User: How can a binder cover an oily surface while accommodating the charges scattered around it? That is the problem at this site on SigW, a bacterial ECF RNA polymerase sigma factor.

Target: MNDSDEPRPAAIEGQKRELALLVIRCQLGERDALDRMVVDWHASVFRYVASFLQDPREVDEVCQNVWLGVLRGLPRLKERASFAPWLFGIARRSAFDWMRMRYRHAPEEPWPEDIEVTEASDGSTDDPEGLDPNVLEQGLQSLTPLEREVVLLHYFEGLPIDQIGEAIHAPPGTVKSRLHRARRKLRAQFGPFDRGIAP

Starting minibinder: MSSSSSSSKKLKKLVKKLQKKMKNKFKNLPPEEARKQMKKEIEKYLEEFDDEGEKRKAFTIAYKAFIVFRVLKEKD

Modelled complex:
């Protein structure tokens, strides 16, 4: 079950209005609004770029390019409610351009591999420390970069499917397919812990 | 060389705290309120780290843990 269309609370509508007002103030050149925008969004930009690049110094450099692109493009942003997908679109383009120039490739649609080794539930009753950060990281490596970006945008950044599609320039069906595949992989890797969210 | 095991223990403690919060405090919250509250909890826990590199690493682990916990709770 995927319920990305569930009703939104009134607090969510207020947050969207506050964001649109912040964008307008930035477009009017207000310095405090620009500072606030960077404070509010830099961590999100960093996380998103880091989903494609391992080296923190490269991530920092790409993030600087993202913010330059934001400053250049912000006056032309007409749909202010679309700031988030617009921002992530700039971040995505900046990350992919960096990868093409540095590594001669960018992420592409997931592989044609149709064989998945599903680890059977181990049923381990020894649960002294919870989920190990290294196991968590290794399991997330099973996702392609294109799958990682959509789970990040959906589950952590809270974008609805249509806005993810705007950010990555893909139809809603493609976003849904990538989310479905990513969820399947994560459940295969971490499913033994589904009973109470415990490793 | 400094002890990396101290940093690793802090990261394990962070993940354990988040897992407990997801299990106990946030399980009945709407998804978007749970996300908002978890972001605030993550920021609070990051105050235990002094080094900016450690904070970035801890934040990365925390948001990835949150994503996994949300996927595991959500039905397909």
């Amino acid at each position: 079950m995927n319920d990305s269309d569930e009703p939104r609370p009134a607090a969510i509508e207020g947050q969207k209005r506050e964001l649109a007002l912040l964008v307008i103030r930035c477009q009017l050149g207000e310095r405090d609004a620009l500072d606030r925008m960077v404070v509010d969004w830099h961590a999100s930009v960093f996380r998103y770029v880091a989903s494609f690049l391992q080296d923190p110094r490269e991530v920092d450099e790409v993030c600087q390019n993202v913010w330059l692109g934001v400053l250049r493009g912000l006056p032309r942003l007409k749909e202010r409610a679309s700031f988030a997908p617009w921002l992530f679109g700039i971040a995505r383009r900046s990350a992919f351009d960096w990868m093409r120039m540095r590594y001669r490739h960018a992420p592409e649609e997931p592989w044609p591999e149709d064989i998945e080794v599903t680890e059977a539930s181990d049923g381990s009753t020894d649960d002294p420390e919870g989920l190990d950060p290294n196991v968590l990281e290794q399991g997330l490596q099973s996702l392609t970069p294109l799958e990682r970006e959509v789970v990040l945008l959906h589950y952590f950044e809270g974008l609805p499917i249509d806005q993810i599609g705007e950010a990555i320039h893909a139809p809603p069906g493609t976003v849904k397919s990538r989310l479905h595949r990513a969820r399947r992989k994560l459940r295969a890797q971490f499913g033994p812990f589904d009973r109470g969210i415990a490793p | 060389m400094s002890s990396s095991s101290s940093s690793s223990k802090k990261l394990k403690k962070l993940v354990k705290k988040l897992q407990k919060k997801m299990k106990n405090k946030f399980k009945n919250l709407p998804p978007e309120e749970a996300r908002k509250q978890m972001k605030k909890e993550i920021e609070k826990y990051l105050e235990e780290f002094d080094d900016e590199g450690e904070k970035r690493k801890a934040f990365t682990i925390a948001y990835k843990a949150f994503i996994v916990f949300r996927v595991l709770k959500e039905k397909d």

Advisor: It has to bury nonpolar side chains while leaving charged groups either a partner or access to water. All structures and binding effects here are model predictions, not experimental findings.

User: Is I67T an upgrade or a downgrade?

Advisor: Neither; a predicted sideways move, so the start remains the current lead. In binder helix 3, I67 touches target V151, L152, Y155 and F156. The smaller threonine keeps only V151, but new contacts from binder R35 and F59 may compensate.

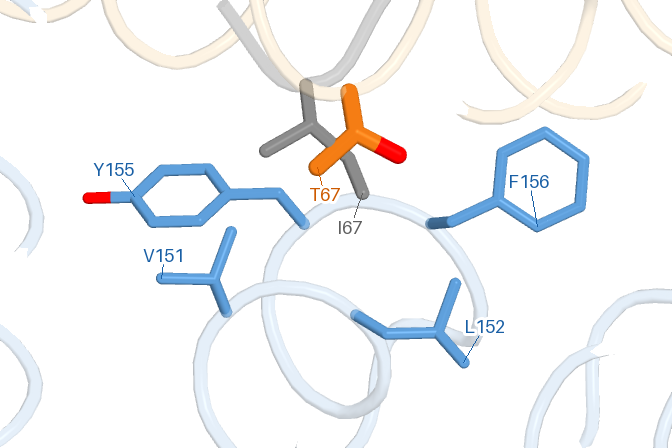
I67T, with the old side chain gray, the new one orange, and target V151, L152, Y155 and F156 blue. Only one of the repeated predictions is pictured each time, with dashes for its possible hydrogen bonds; the discussion ignores those that don't recur across predictions.

User: What does F69R do to binding?

Advisor: Decline, and the predicted drop is large. F69, in binder helix 3, rests against target I197. With arginine the binder cannot be reliably placed, perhaps because a charge suits that nonpolar contact poorly.

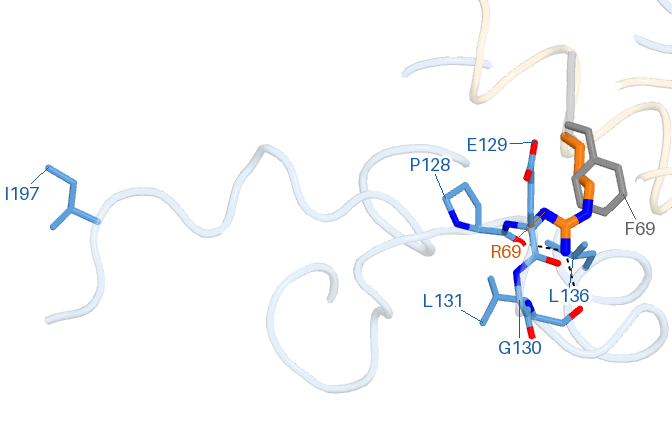
F69R with target L131, L136 and I197.

User: Which binds more tightly, the K39H, Y63Q, V71M, E74I design or the current lead?

Advisor: The current lead, by a wide predicted margin. Its K39 pairs with target E157, Y63 touches target L152 and F156, and V71 and E74 meet target Y155. The edited design has no dependable modelled arrangement, and no single edit can be blamed.

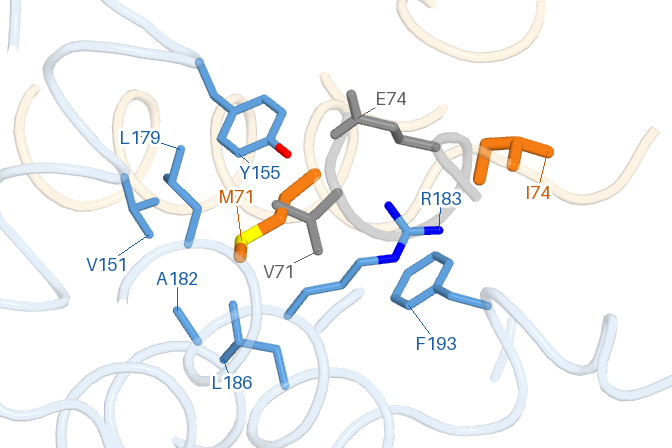
V71M and E74I with target Y155, R183 and L186.

User: Is K64F an upgrade or a downgrade?

Advisor: A predicted upgrade, and it becomes the current lead. In binder helix 3, lysine forms a salt bridge with target E137 but lies against oily L136 and L140. Phenylalanine gives up the bridge, keeps both leucines and adds target G139, L143, L186 and F190. Filling this hydrophobic pocket apparently outweighs the charge pair.

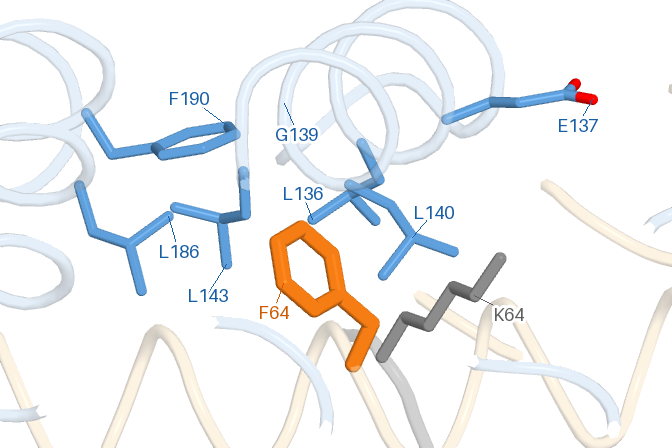
K64F with target L136, E137, L140, L143, L186 and F190.

User: What is the binding consequence of G53E?

Advisor: None is predicted, so it is not kept. Neither residue at this helix 3 position holds a consistent contact with the target.

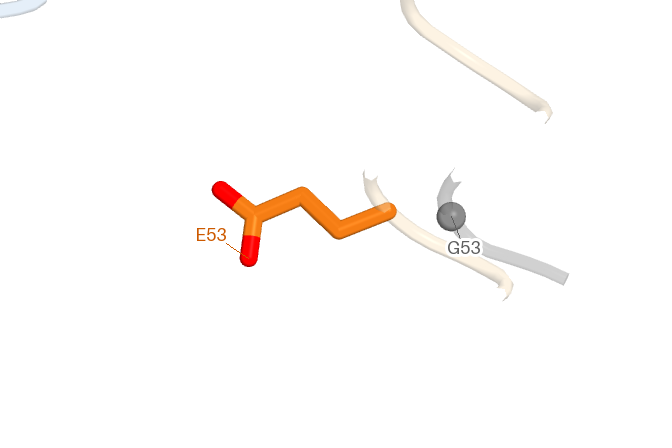
G53E, with no target residue near enough to draw.

User: Which binds more tightly, the Q19R, K39E, Y63R, F66E design or the current lead?

Advisor: The current lead is predicted to, by far. Binder R19 gains a salt bridge to target D194, but reversing the charge at 39 removes the one to E157. Binder positions 39, 42 and 66 also lose target F156, and 63 loses L152. Putting charges around this nonpolar patch plausibly contributes.

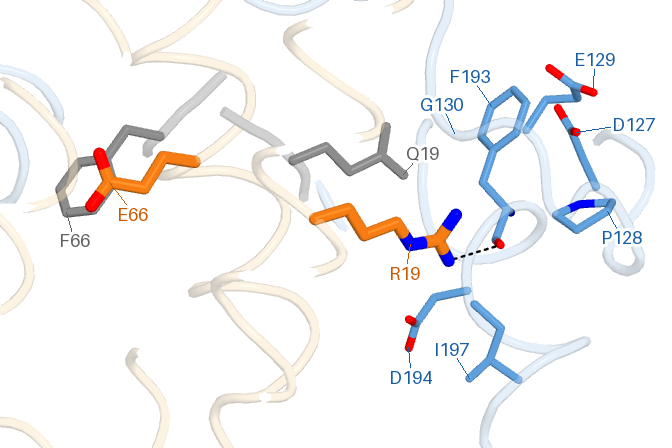
Q19R and F66E with target F193, D194 and I197.

User: Is E32L with F69E an upgrade or a downgrade?

Advisor: A predicted downgrade. Position 32, in binder helix 2, only grazes the target either way. Binder E69 still meets target L131, but offers it a carboxylate instead of a ring. As with F69R, charge seems unwelcome, although this edit is not isolated.

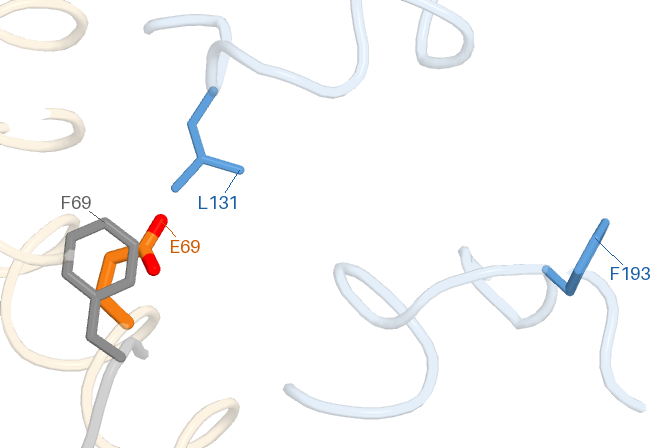
F69E with target L131 and F193.

User: A verdict on the effect of F59Y?

Advisor: None, as modelled, so the current lead stays. In binder helix 3, F59 lies against target A43, R47 and F156, while tyrosine just brushes the first two. Contacts gained elsewhere may balance that.

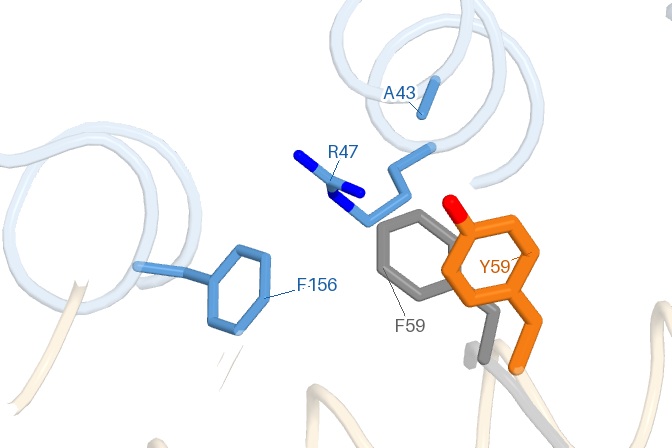
F59Y with target A43, R47 and F156.

User: Which binds more tightly, F66Y with I67L or the current lead?

Advisor: The current lead, in the predictions. Binder position 66 keeps target F156, while 67 loses it and retains V151 and Y155. Leucine's different branching may fit less well, but I67T loses F156 without penalty, so that loss alone is no explanation.

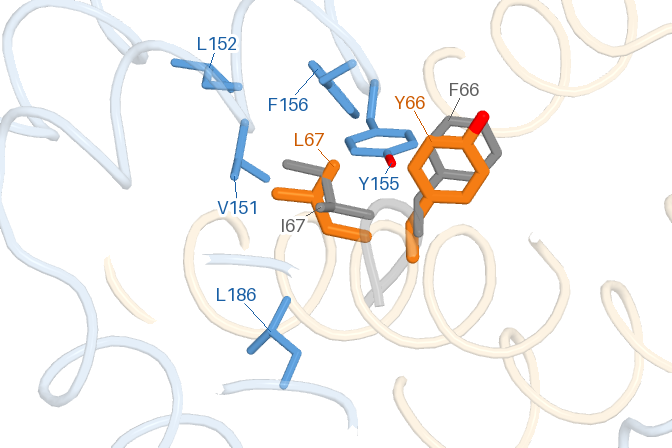
I67L and F66Y with target V151, Y155 and F156.

User: Is the I61M, V68K, L72F, K75P design an upgrade or a downgrade?

Advisor: A large predicted downgrade, with no trustworthy placement. In the current lead, I61 touches target L136, V68 and L72 touch target F190, and the K75 backbone hydrogen-bonds to target R187. Burying lysine or constraining the tail with proline could hurt, but the effects cannot be separated.

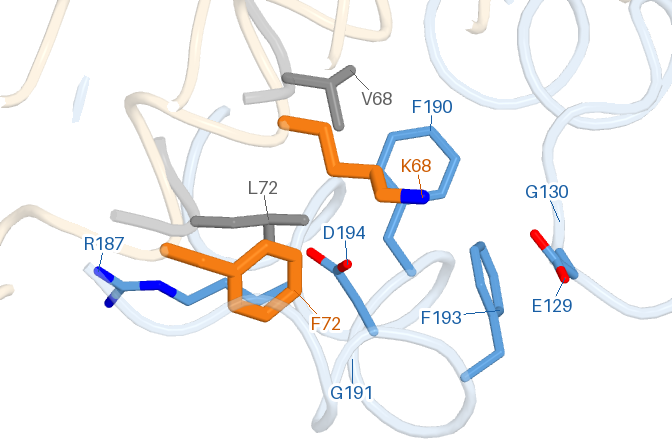
L72F and V68K with target R187, F190 and D194.

User: How does K23I change binding?

Advisor: No change is predicted, and it is dropped. Lysine in binder helix 1 leans on target I197, whereas isoleucine only skims G196 and I197, suggesting that this contact matters little.

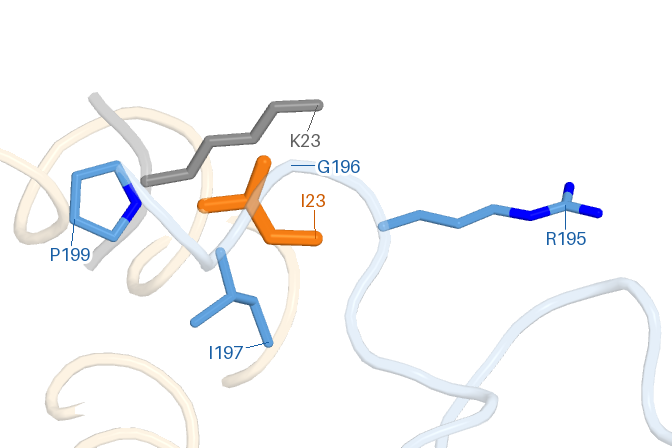
K23I with target G196 and I197.

User: Which binds more tightly, R56M with F66Y or the current lead?

Advisor: Neither; they are predicted to be equivalent, so neither edit is kept. In binder helix 3, M56 keeps target F46 and trades a salt bridge with D60 for contacts with A50, Q54, P56 and V59, possibly an even exchange. Binder Y66 still meets target F156.

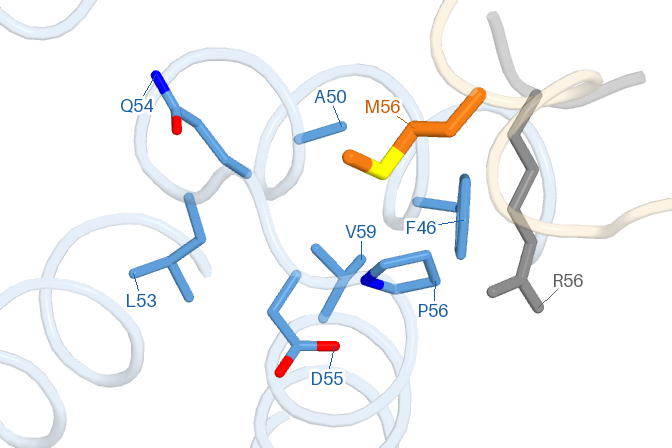
R56M with target F46, A50, Q54, P56 and V59.

User: Is R56L with Y63M an upgrade or a downgrade?

Advisor: A predicted upgrade, and both edits join the current lead. Binder L56 loses the bridge to target D60 but touches F46, Q54, D55 and P56. Binder M63 keeps tyrosine's target partners, R47, L152 and F156. Leucine may suit its partly nonpolar patch, though either edit could be responsible.

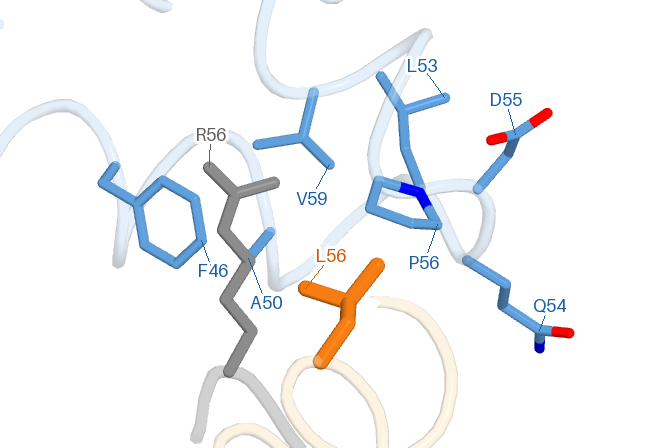
R56L with target F46, Q54, D55 and P56.

User: A verdict on the effect of K23R?

Advisor: None, by prediction, so K23 stays. Arginine adds a hydrogen bond to the backbone of target G196, perhaps worth little on a loop where water can compete.

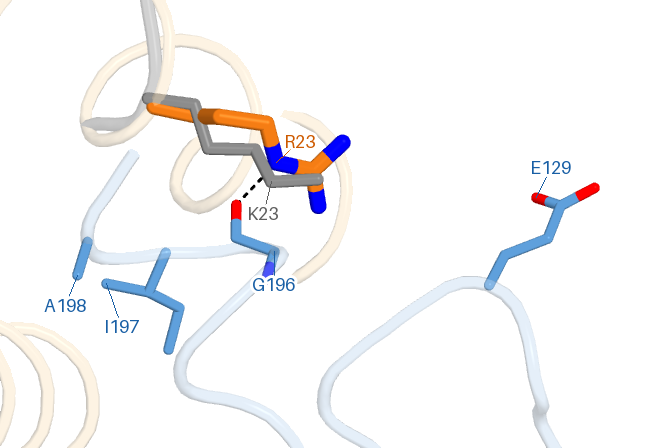
K23R with target G196 and I197.

User: Which binds more tightly, the L56R, M63I, R70W, D76E design or the current lead?

Advisor: The current lead is expected to. Binder R56 regains its bridge to target D60 but loses Q54 and D55. Binder I63 loses target L152, W70 keeps target Y155, and E76 in the tail loses the bridge to target R187. Any of these edits could contribute.

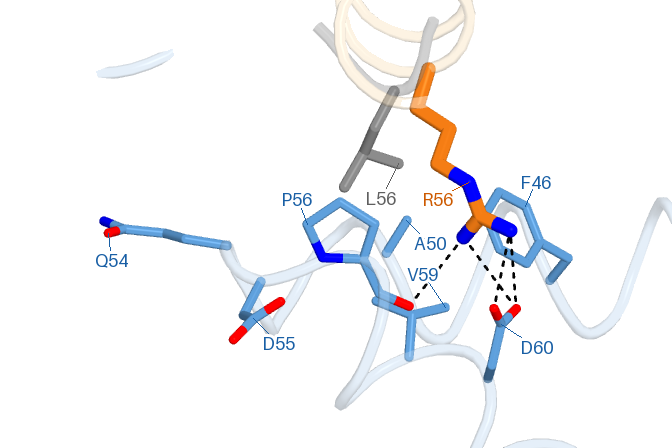
L56R with target F46, P56 and D60.

User: Is the Q19E, G53E, F59Y, M63I design an upgrade or a downgrade?

Advisor: A predicted upgrade, and it becomes the current lead. In binder helix 1, E19 keeps target L131, hydrogen-bonds to its backbone and adds G130 and F193. Binder E53 settles against target P56, Y59 gains a hydrogen bond to target R47, and I63 loses target L152. The new hydrogen bonds may help, but G53E and F59Y are each neutral on an earlier lead, so credit belongs to the set.

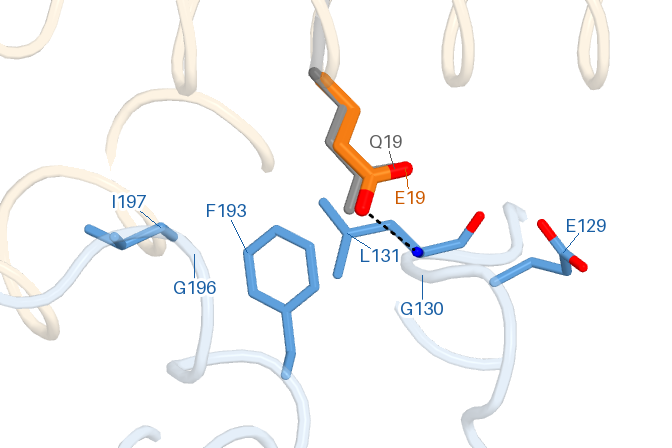
Q19E with target G130, L131 and F193.

User: What is the consequence of M1L with S8L?

Advisor: None is computed, and neither is kept. Both sit in the binder's N-terminal loop, originally without lasting target contact, and L8 merely grazes target N134.

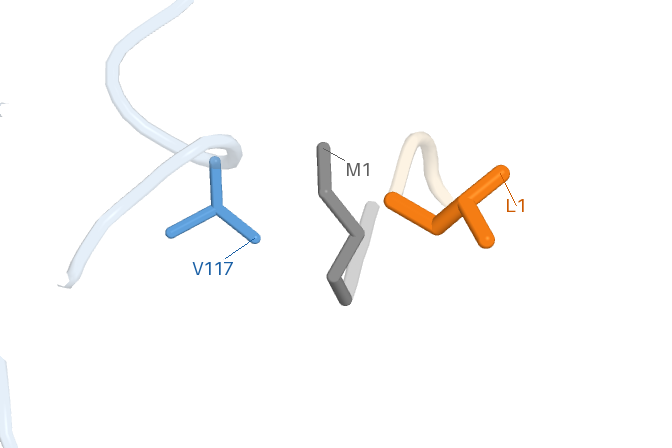
M1L with target V117.

User: Which design is best overall, and what does this target want?

Advisor: The one carrying Q19E, G53E, R56L, F59Y, Y63I and K64F is predicted to bind far better than the start, with a confidently modelled interface.

Its sequence: MSSSSSSSKKLKKLVKKLEKKMKNKFKNLPPEEARKQMKKEIEKYLEEFDDEEEKLKAYTIAIFAFIVFRVLKEKD

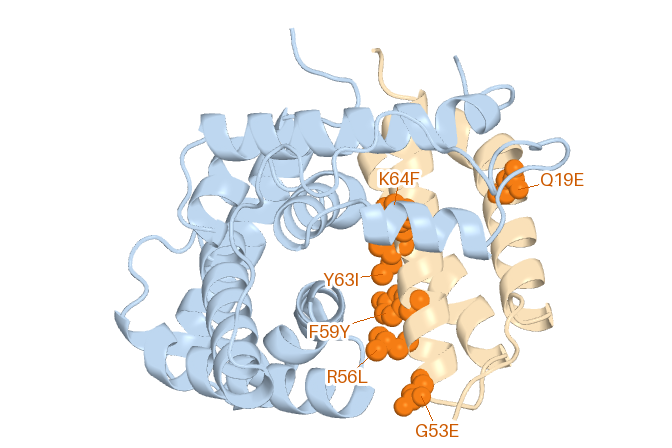
The final complex, with the target pale blue, the binder pale orange, and side chains that differ from the start as orange spheres.

The predictions favor a largely hydrophobic face on binder helix 3. The clearest preference is phenylalanine at 64, in the pocket lined by target L136, L140, L143, L186 and F190. Nonpolar binder residues at 68 and 72 also cover target F190, those at 63, 66, 67 and 71 cover the patch around target Y155 and F156, and F69 meets target I197. Leucine at 56 is supported only in combination.

Around that face, the favored design has matched polar partners: binder E19 with the backbone of target L131, K39 with target E157, Y59 with target R47, and E74 with target Y155 and R187. Edits at binder 1, 8 and 23 make little difference. The predictions argue against charge at binder 69 and, less certainly because those edits come in groups, against charge at 63, 66 or 68 and charge reversal at 39.